Antibody variants against the cellobiose-specific phosphotransferase enzyme IIB component

This site on the bacterial cellobiose-specific phosphotransferase enzyme IIB component posed a mixed chemical problem. Its helices and loops place nonpolar side chains, which favor burial, beside charges and backbone groups, which need partners when they lose their water. Binding here, structures and outcomes alike, was predicted by computation and never measured.

Target: MKKILLVCAAGMSTSMLVKRMIDHANAISLEVNISALAIAEAKGKIKNNEVDVVLLGPQVRFQKPEIEAVAQGKMPVAVIEMKDYGTMNGQAVLEFAMKLLQE

Starting antibody Fv: VH: QVQLVQSGAEVKKPGSSVKVSCKASGGNFEYYQYSWVRQAPGQGLEYLGWIILKERFIKYNEKFKGRVTITADKSTSTAYMELSSLRSEDTAVYYCARTPVLYDDDDDYPEYWGQGTMVTVSS VL: DVVMTQSPLSLPVTLGQPASISCRSSQSLLDDHGNNYLYWFQQRPGQSPRRLIYKASNRDSGVPDRFSGSGSGTDFTLKISRVEAEDVGVYYCMQDLYFPPTFGQGTKLEIK

Here is the predicted structure of the unmutated complex.
């Protein structure tokens, strides 16, 4: 089962987006683990190779170089499209994650 | 109808602190990014930092080495910027600006600015 | 920090004529989704800055269609097709892909 990690500042917007991603995954019978962590906690999971893809909320996009350095190429790190994050488009964000997992 | 109203001009001595307020009207206060930008007389614009209350996220420009503190009070719909250990080069107009964190496909990406607060640092 | 370089710094223009302002960044402002994090601001004499253009080419609400933005990556342009008296002021480009967001030096547009 693939593990998708969203990295956020610590806001409710990310929790709602995760819920909508899970709802879509269930609707299409896709087994994935979707979670969100603040940057500090996320680094530990990334360093230990505990997740398969890392999605950054656009508000923390400036941290991408730091997160990539922690990941050391073990998994993709990408920023969520601002429009998809802002509208909480769980389908688009889940599809983005799955595309990164296939690369 | 969106307005950002800032506190009045201040004259400060070197080494003191100043706290500028920015009261917002319209919309849900917690769902916006509030940025602080300054402009020295006759000069360009410089970001100090920003806050998103809903995300509990604050980011500071490292140029200021911990002298800037940005806070917000949702009960009064007011954002604050405090600059400590003031120097003469901190003399500037300080602006707050508001941008949305959330928008849909059909909306533009609106940004609103306060009127500015002149802070003069002199002995 | 990302350096934003504007040209020209002073732009005297005859009423009704076009104006063009260049902005170059020291790093590409194009993200993985094809968005350019380049913004244009106008500051009229004695007023707060006002955003005119977001993400390189999108006009803000209420901005006249004589203003247009173009460019990608490191090179961007703001054009005014027919300058009006109300366009007098200083124009800034800004990048918001890298922290901290940084502004160009400004271009002072004047009616000659």
């Amino acid at each position: 089962m693939k593990k998708i990690l969203l990295v956020c500042a610590a806001g409710m917007s990310t929790s709602m987006l995760v819920k909508r991603m899970i709802d879509h995954a269930n609707a299409i019978s896709l087994e994935v683990n979707i979670s969100a962590l603040a940057i500090a906690e996320a680094k530990g999971k990334i360093k230990n190779n505990e997740v398969d893809v890392v999605l950054l909320g656009p508000q923390v996009r400036f941290q991408k170089p730091e997160i990539e350095a922690v990941a050391q190429g073990k998994m993709p790190v990408a920023v969520i499209e601002m429009k998809d994050y802002g509208t909480m488009n769980g389908q688009a964000v889940l599809e983005f994650a799955m595309k990164l997992l296939q690369e | 109808q969106v307005q950002l109203v800032q506190s009045g001009a201040e004259v400060k001595k070197p080494g003191s602190s100043v706290k500028v307020s920015c009261k917002a009207s319209g919309g849900n206060f917690e769902y916006y990014q509030y940025s602080w930008v300054r402009q020295a007389p006759g000069q360009g614009l410089e970001y100090l930092g920003w806050i998103i209350l809903k995300e509990r996220f604050i980011k500071y420009n490292e140029k200021f080495k911990g002298r800037v503190t940005i806070t917000a009070d949702k009960s009064t719909s007011t954002a604050y910027m405090e600059l400590s250990s003031l120097r003469s080069e901190d003399t500037a107009v300080y602006y707050c600006a508001r941008t949305p964190v959330l928008y849909d496909d059909d909306d533009d990406y609106p940004e609103y600015w306060g009127q500015g607060t002149m802070v003069t640092v002199s002995s | 920090d990302v350096v934003m370089t504007q040209s020209p710094l002073s732009l005297p223009v005859t009423l009704g004529q076009p104006a063009s302002i260049s902005c170059r960044s020291s790093q590409s402002l194009l993200d993985d989704h094809g968005n350019n994090y380049l913004y244009w601001f106008q500051q009229r004499p004695g007023q707060s800055p006002r955003r005119l253009i977001y993400k390189a080419s999108n006009r803000d609400s209420g901005v006249p269609d004589r203003f247009s933005g173009s460019g990608s990556g490191t090179d961007f342009t703001l054009k005014i097709s027919r300058v009006e008296a109300e366009d007098v002021g200083v124009y800034y480009c800004m990048q918001d892909l890298y922290f901290p967001p940084t502004f160009g030096q400004g271009t002072k547009l004047e009616i000659k």

Numbering is sequential along each chain. Binder residues carry the label VH or VL, and unlabelled residues belong to the target. The baseline means the best design so far.

Trial 1 made VH E55→H in CDR-H2, and predicted affinity diminished versus the start. An acid gave way to a mostly neutral ring, but neither design had a reliable pose, so contacts could not explain the result.

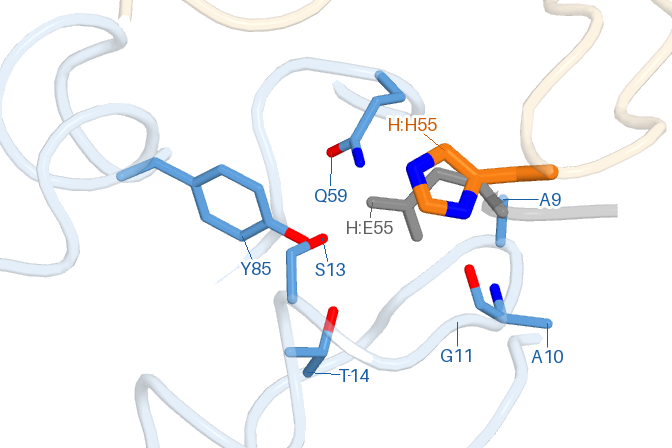
VH E55→H near S13, Q59 and Y85, with the old side chain gray, the new one orange and target residues blue. Here and below, any dashes link polar atoms that lie close in one sampled model; the discussion ignores those that don't recur across predictions.

In trial 2, the modelled interface after VH Y103→F in CDR-H3 was plausibly more stable. Where the pose had been uncertain, phenylalanine now lay against K83, G86 and T87, and its backbone hydrogen-bonded to that of G86. Removing the hydroxyl may have helped the ring settle. This variant became the baseline.

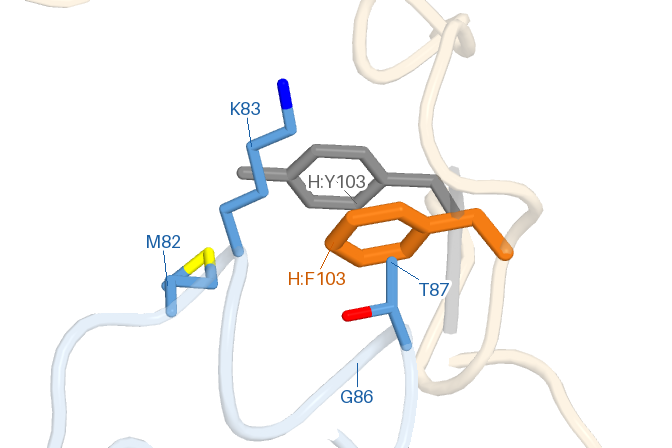
VH Y103→F beside K83, G86 and T87.

With VL K55→V installed in CDR-L2, trial 3 gave a roughly equivalent predicted binder. Lysine had only grazed M82, and valine made no lasting contact. Elsewhere, VH E55 exchanged its hydrogen bond to Y85 for contacts with A9 and the A10 backbone, and VH D107 gained a salt bridge to K83. With no net benefit, lysine stayed.

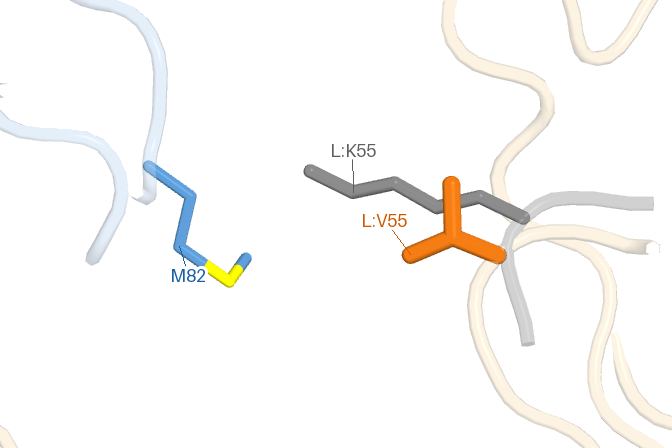
VL K55→V near M82.

Once VL N35→R was made in trial 4, the predicted interaction was severely undermined. This CDR-L1 asparagine had hydrogen-bonded to E81, while the variant had no dependable pose. Arginine can pair with glutamate, but it may have been too long for a space suited to a short amide.

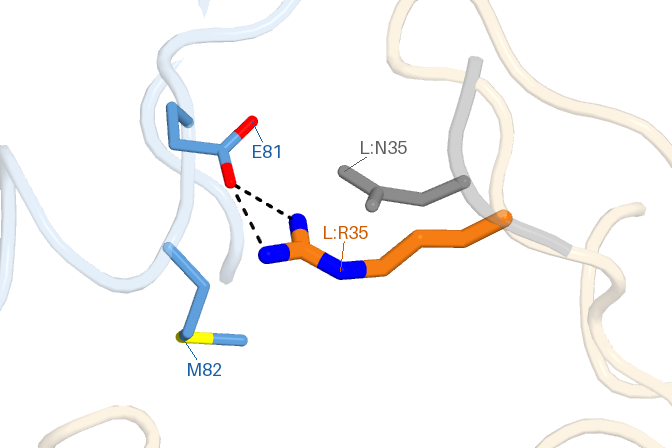
VL N35→R beside E81 and M82.

Trial 5 made VH F103→L, and predicted affinity fell far below the baseline. The ring had covered K83, G86 and T87, whereas the leucine variant could not be placed with confidence. Hydrophobicity alone seemed insufficient: glycine leaves the backbone exposed, and a flat ring may cover it better than a branched chain.

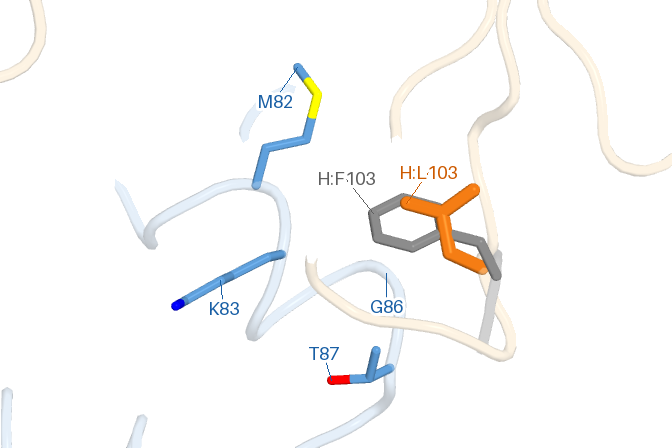
VH F103→L beside K83, G86 and T87.

In trial 6, the modelled interface after VL F99→L in CDR-L3 was plausibly much less stable. Phenylalanine had rested against F62, and with leucine the pose became uncertain. The smaller side chain probably could not reproduce the broad contact between aromatic rings.

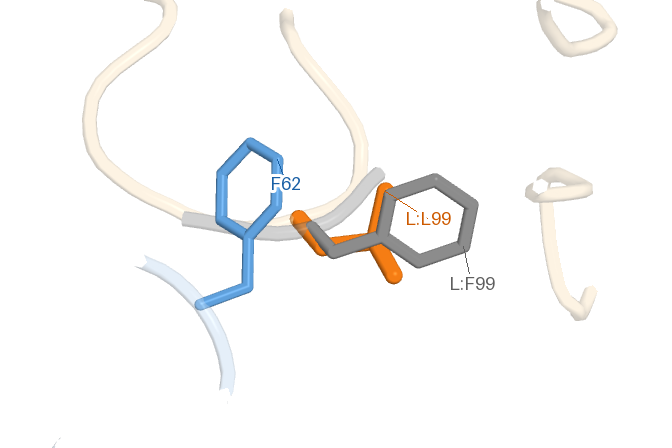
VL F99→L beside F62.

With VL D32→W installed in CDR-L1, trial 7 gave an inferior predicted binder. Aspartate had formed a salt bridge with K64, and no reliable pose remained after the substitution. Tryptophan offered more surface, but apparently could not compensate for the missing charge.

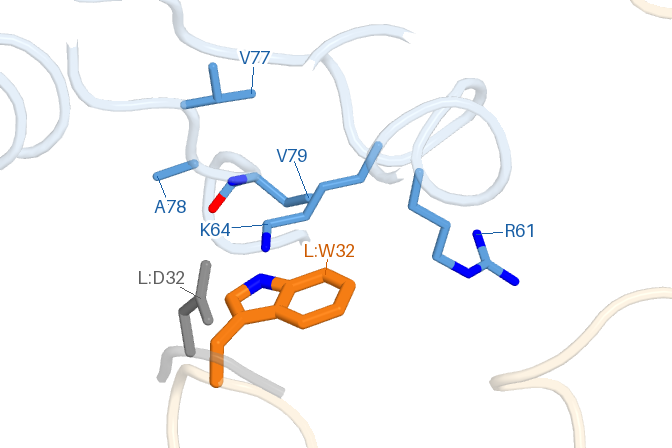
VL D32→W near R61, K64 and A78.

Once VH E55→T was made in trial 8, the computed interaction was greatly weakened. Glutamate had hydrogen-bonded to S13 and Y85, while the variant lacked a trustworthy pose. Threonine was probably too short to reach these hydroxyls. Histidine had also fared worse here, suggesting that the carboxylate itself mattered.

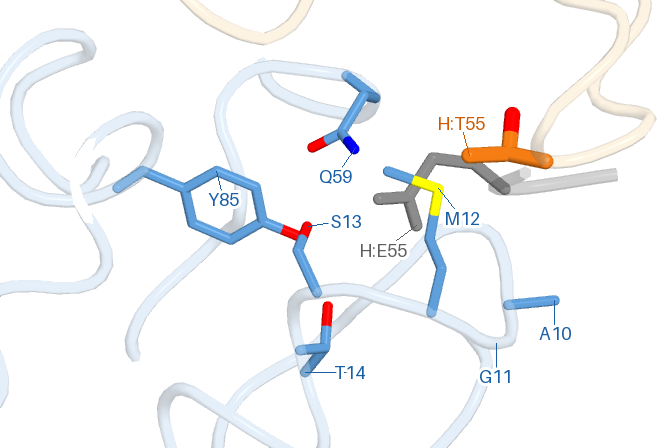
VH E55→T near S13, Q59 and Y85.

Trial 9 made VH D105→L in CDR-H3, and predicted affinity diminished. The aspartate's contact had been a backbone hydrogen bond to K83, which leucine could in principle retain, yet the pose became uncertain. The contacts did not explain this, although aspartate may have supported the loop's shape.

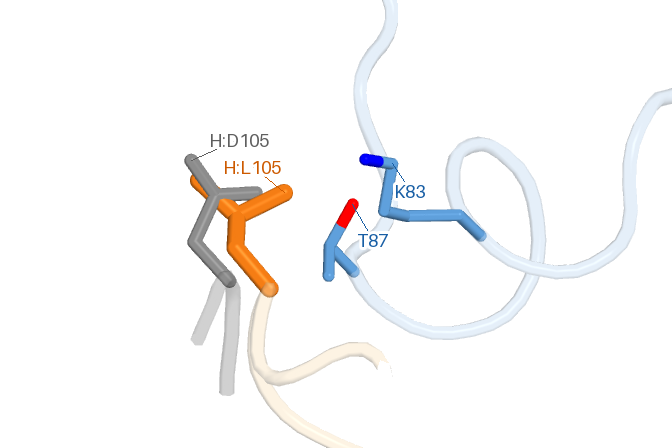
VH D105→L near K83 and T87.

In trial 10, the modelled interface after VH L102→Y in CDR-H3 was plausibly more stable. Leucine had touched G86 and M88, and tyrosine lay against Y85 and M88. VH E55 gained packing with S13 and VH V101 with Q59, while VH K54 left M12. The larger ring may have filled this region better, and it joined VH F103 in the baseline.

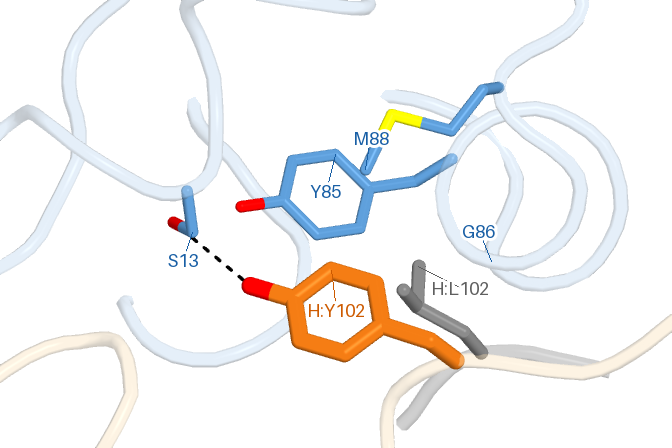
VH L102→Y among S13, Y85, G86 and M88.

With VL F99→R installed, trial 11 gave a far inferior predicted binder. Arginine still contacted F62, although VH E55 lost its packing with S13. Together with the leucine result, this suggested that merely touching F62 was insufficient and that an aromatic partner suited it best.

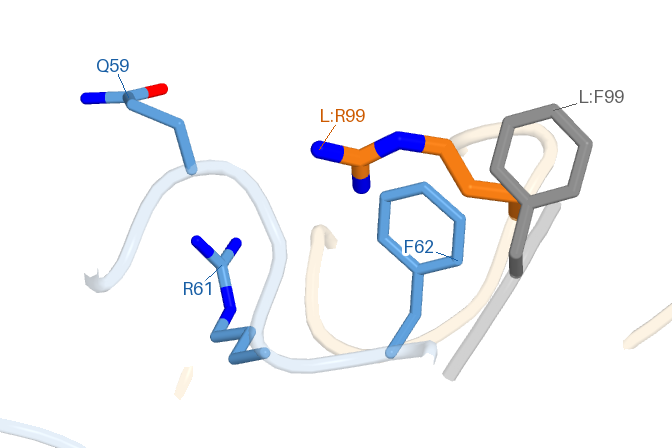
VL F99→R near Q59, R61 and F62.

Once VL Y98→V was made in CDR-L3 in trial 12, the predicted interaction was undermined. Both side chains only brushed F62, so direct contacts did not account for the loss. Tyrosine may have helped position the loop carrying the neighboring VL F99.

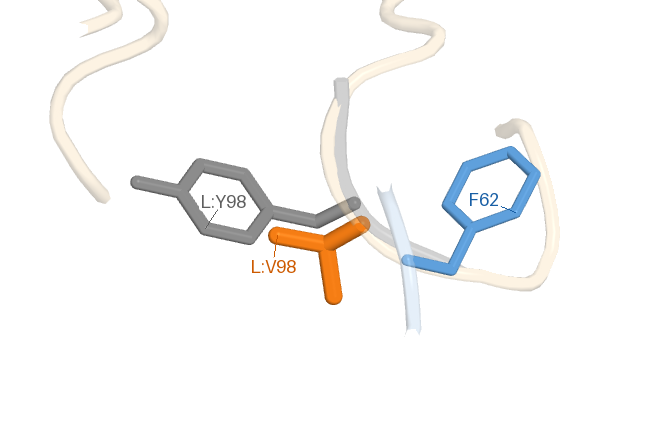
VL Y98→V near F62.

Trial 13 made the reversal VH F103→Y, and predicted affinity was about retained. Tyrosine kept the backbone hydrogen bond to G86 and the packing with G86 and T87, though not with K83. The advantage of phenylalanine in trial 2 therefore seemed to depend on context, perhaps fading once VH Y102 helped seat the loop. The baseline kept phenylalanine.

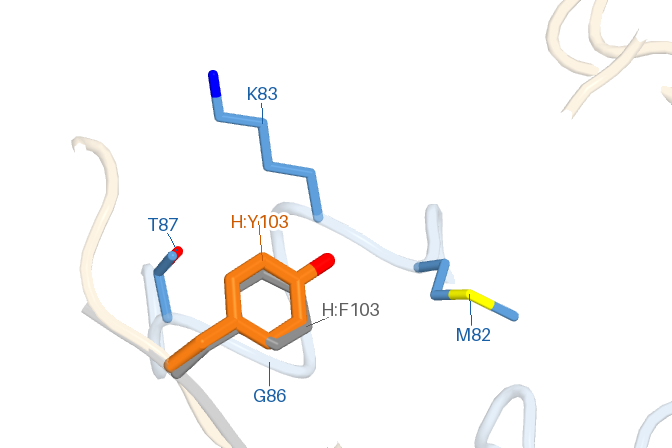
VH F103→Y beside K83, G86 and T87.

In trial 14, the modelled interface after VH F57→M in CDR-H2 was plausibly more stable. Methionine kept the ring's contacts with A9 and Q59 but gave up V60. VH K59 replaced VH W50 against F62, and the packing of VH E55 with S13 and VH V101 with Q59 disappeared. These exchanges offered no clear explanation, though a flexible side chain may have eased the fit. The substitution was carried forward.

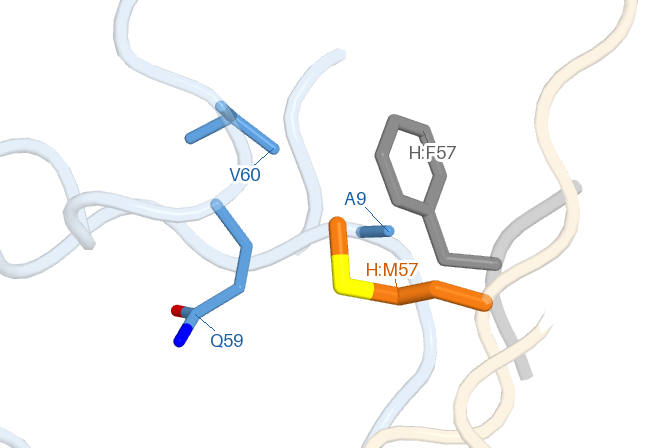
VH F57→M beside A9, Q59 and V60.

With VH Y102→D installed, trial 15 gave a much poorer predicted binder. In the current baseline, tyrosine hydrogen-bonded to S13 and lay against S13, G86 and M88. The variant had no reliable pose. Aspartate probably both removed packing and brought a charge to a surface that had accommodated leucine and tyrosine.

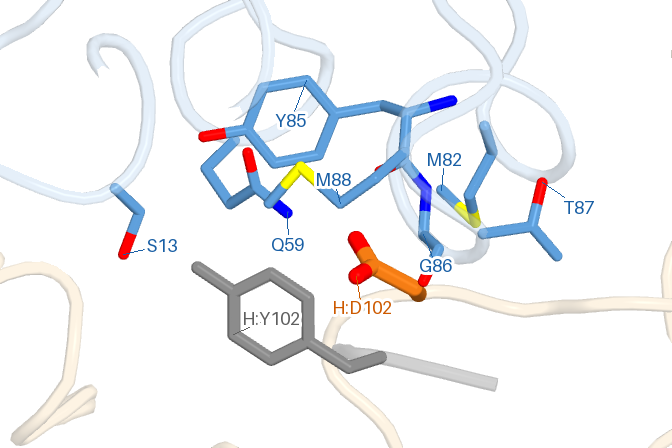
VH Y102→D laid onto the earlier design's pose, near S13, G86 and M88.

Once VL Y37→R was made in CDR-L1 in trial 16, the computed interaction was severely undermined. Tyrosine had rested against R61, and arginine kept that contact but brought like charges together, so repulsion was a likely cause. Elsewhere, VH E55 shifted its packing from Y85 to Q59, VH I52 left Q59, and VH Y102 lost its hydrogen bond to S13.

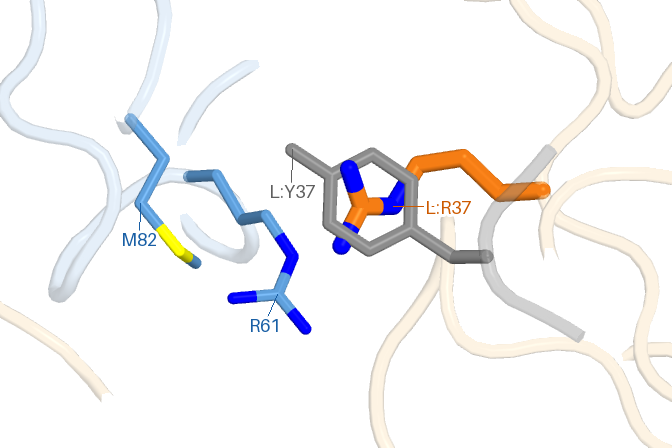
VL Y37→R beside R61 and M82.

Trial 17 made VL K55→R, and predicted affinity stayed about level with the baseline. Lysine had skimmed E81 and M82, arginine skimmed only M82, and VH V101 regained contact with Q59. As with valine, this peripheral position seemed to matter little, and lysine stayed.

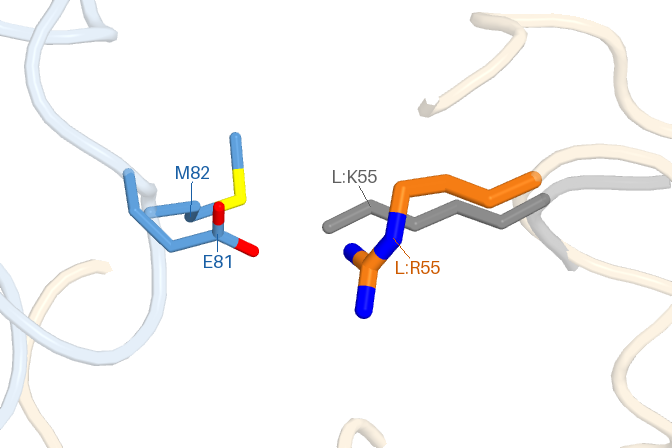
VL K55→R near E81 and M82.

The best design was that of trial 14, carrying VH F57→M + VH L102→Y + VH Y103→F. It was predicted to bind far better than the start, with moderate confidence in its modelled interface.

Final antibody Fv: VH: QVQLVQSGAEVKKPGSSVKVSCKASGGNFEYYQYSWVRQAPGQGLEYLGWIILKERMIKYNEKFKGRVTITADKSTSTAYMELSSLRSEDTAVYYCARTPVYFDDDDDYPEYWGQGTMVTVSS VL: DVVMTQSPLSLPVTLGQPASISCRSSQSLLDDHGNNYLYWFQQRPGQSPRRLIYKASNRDSGVPDRFSGSGSGTDFTLKISRVEAEDVGVYYCMQDLYFPPTFGQGTKLEIK

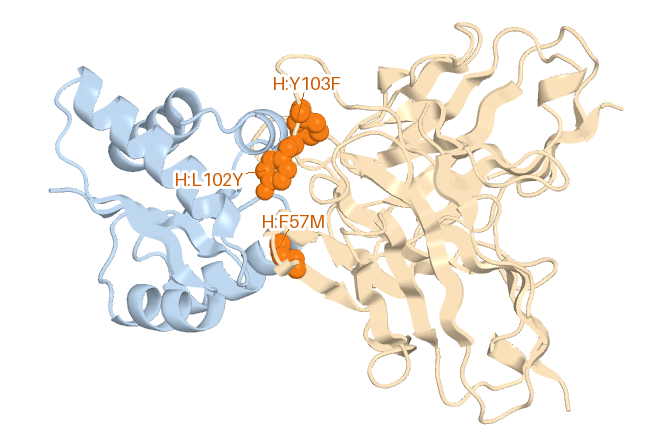
The whole final complex, with the target pale blue, the binder pale orange and side chains that differ from the start as orange spheres.

Against this target, the predictions favored aromatic side chains at the main packing positions: tyrosine at VH 102 against S13, G86 and M88, phenylalanine at VH 103 over G86 and T87, and phenylalanine at VL 99 against F62. Tyrosine served about equally at VH 103 once VH Y102 was present, and was preferred to valine at VL 98. A ring was not always best, since methionine did better at VH 57.

Around this packing, the predictions favored matched polar partners: VH E55 for Y85, VL N35 for E81 and VL D32 for K64. Salt bridges from VL D96 to R61 and VH D107 to K83 also appeared in the final model, though neither position was varied. VL 55 tolerated both substitutions tried. The changes to avoid were replacing the favored rings with aliphatic or charged side chains, removing the acids at VH 55, VH 105 or VL 32, and placing arginine at VL 35 or at VL 37 beside R61.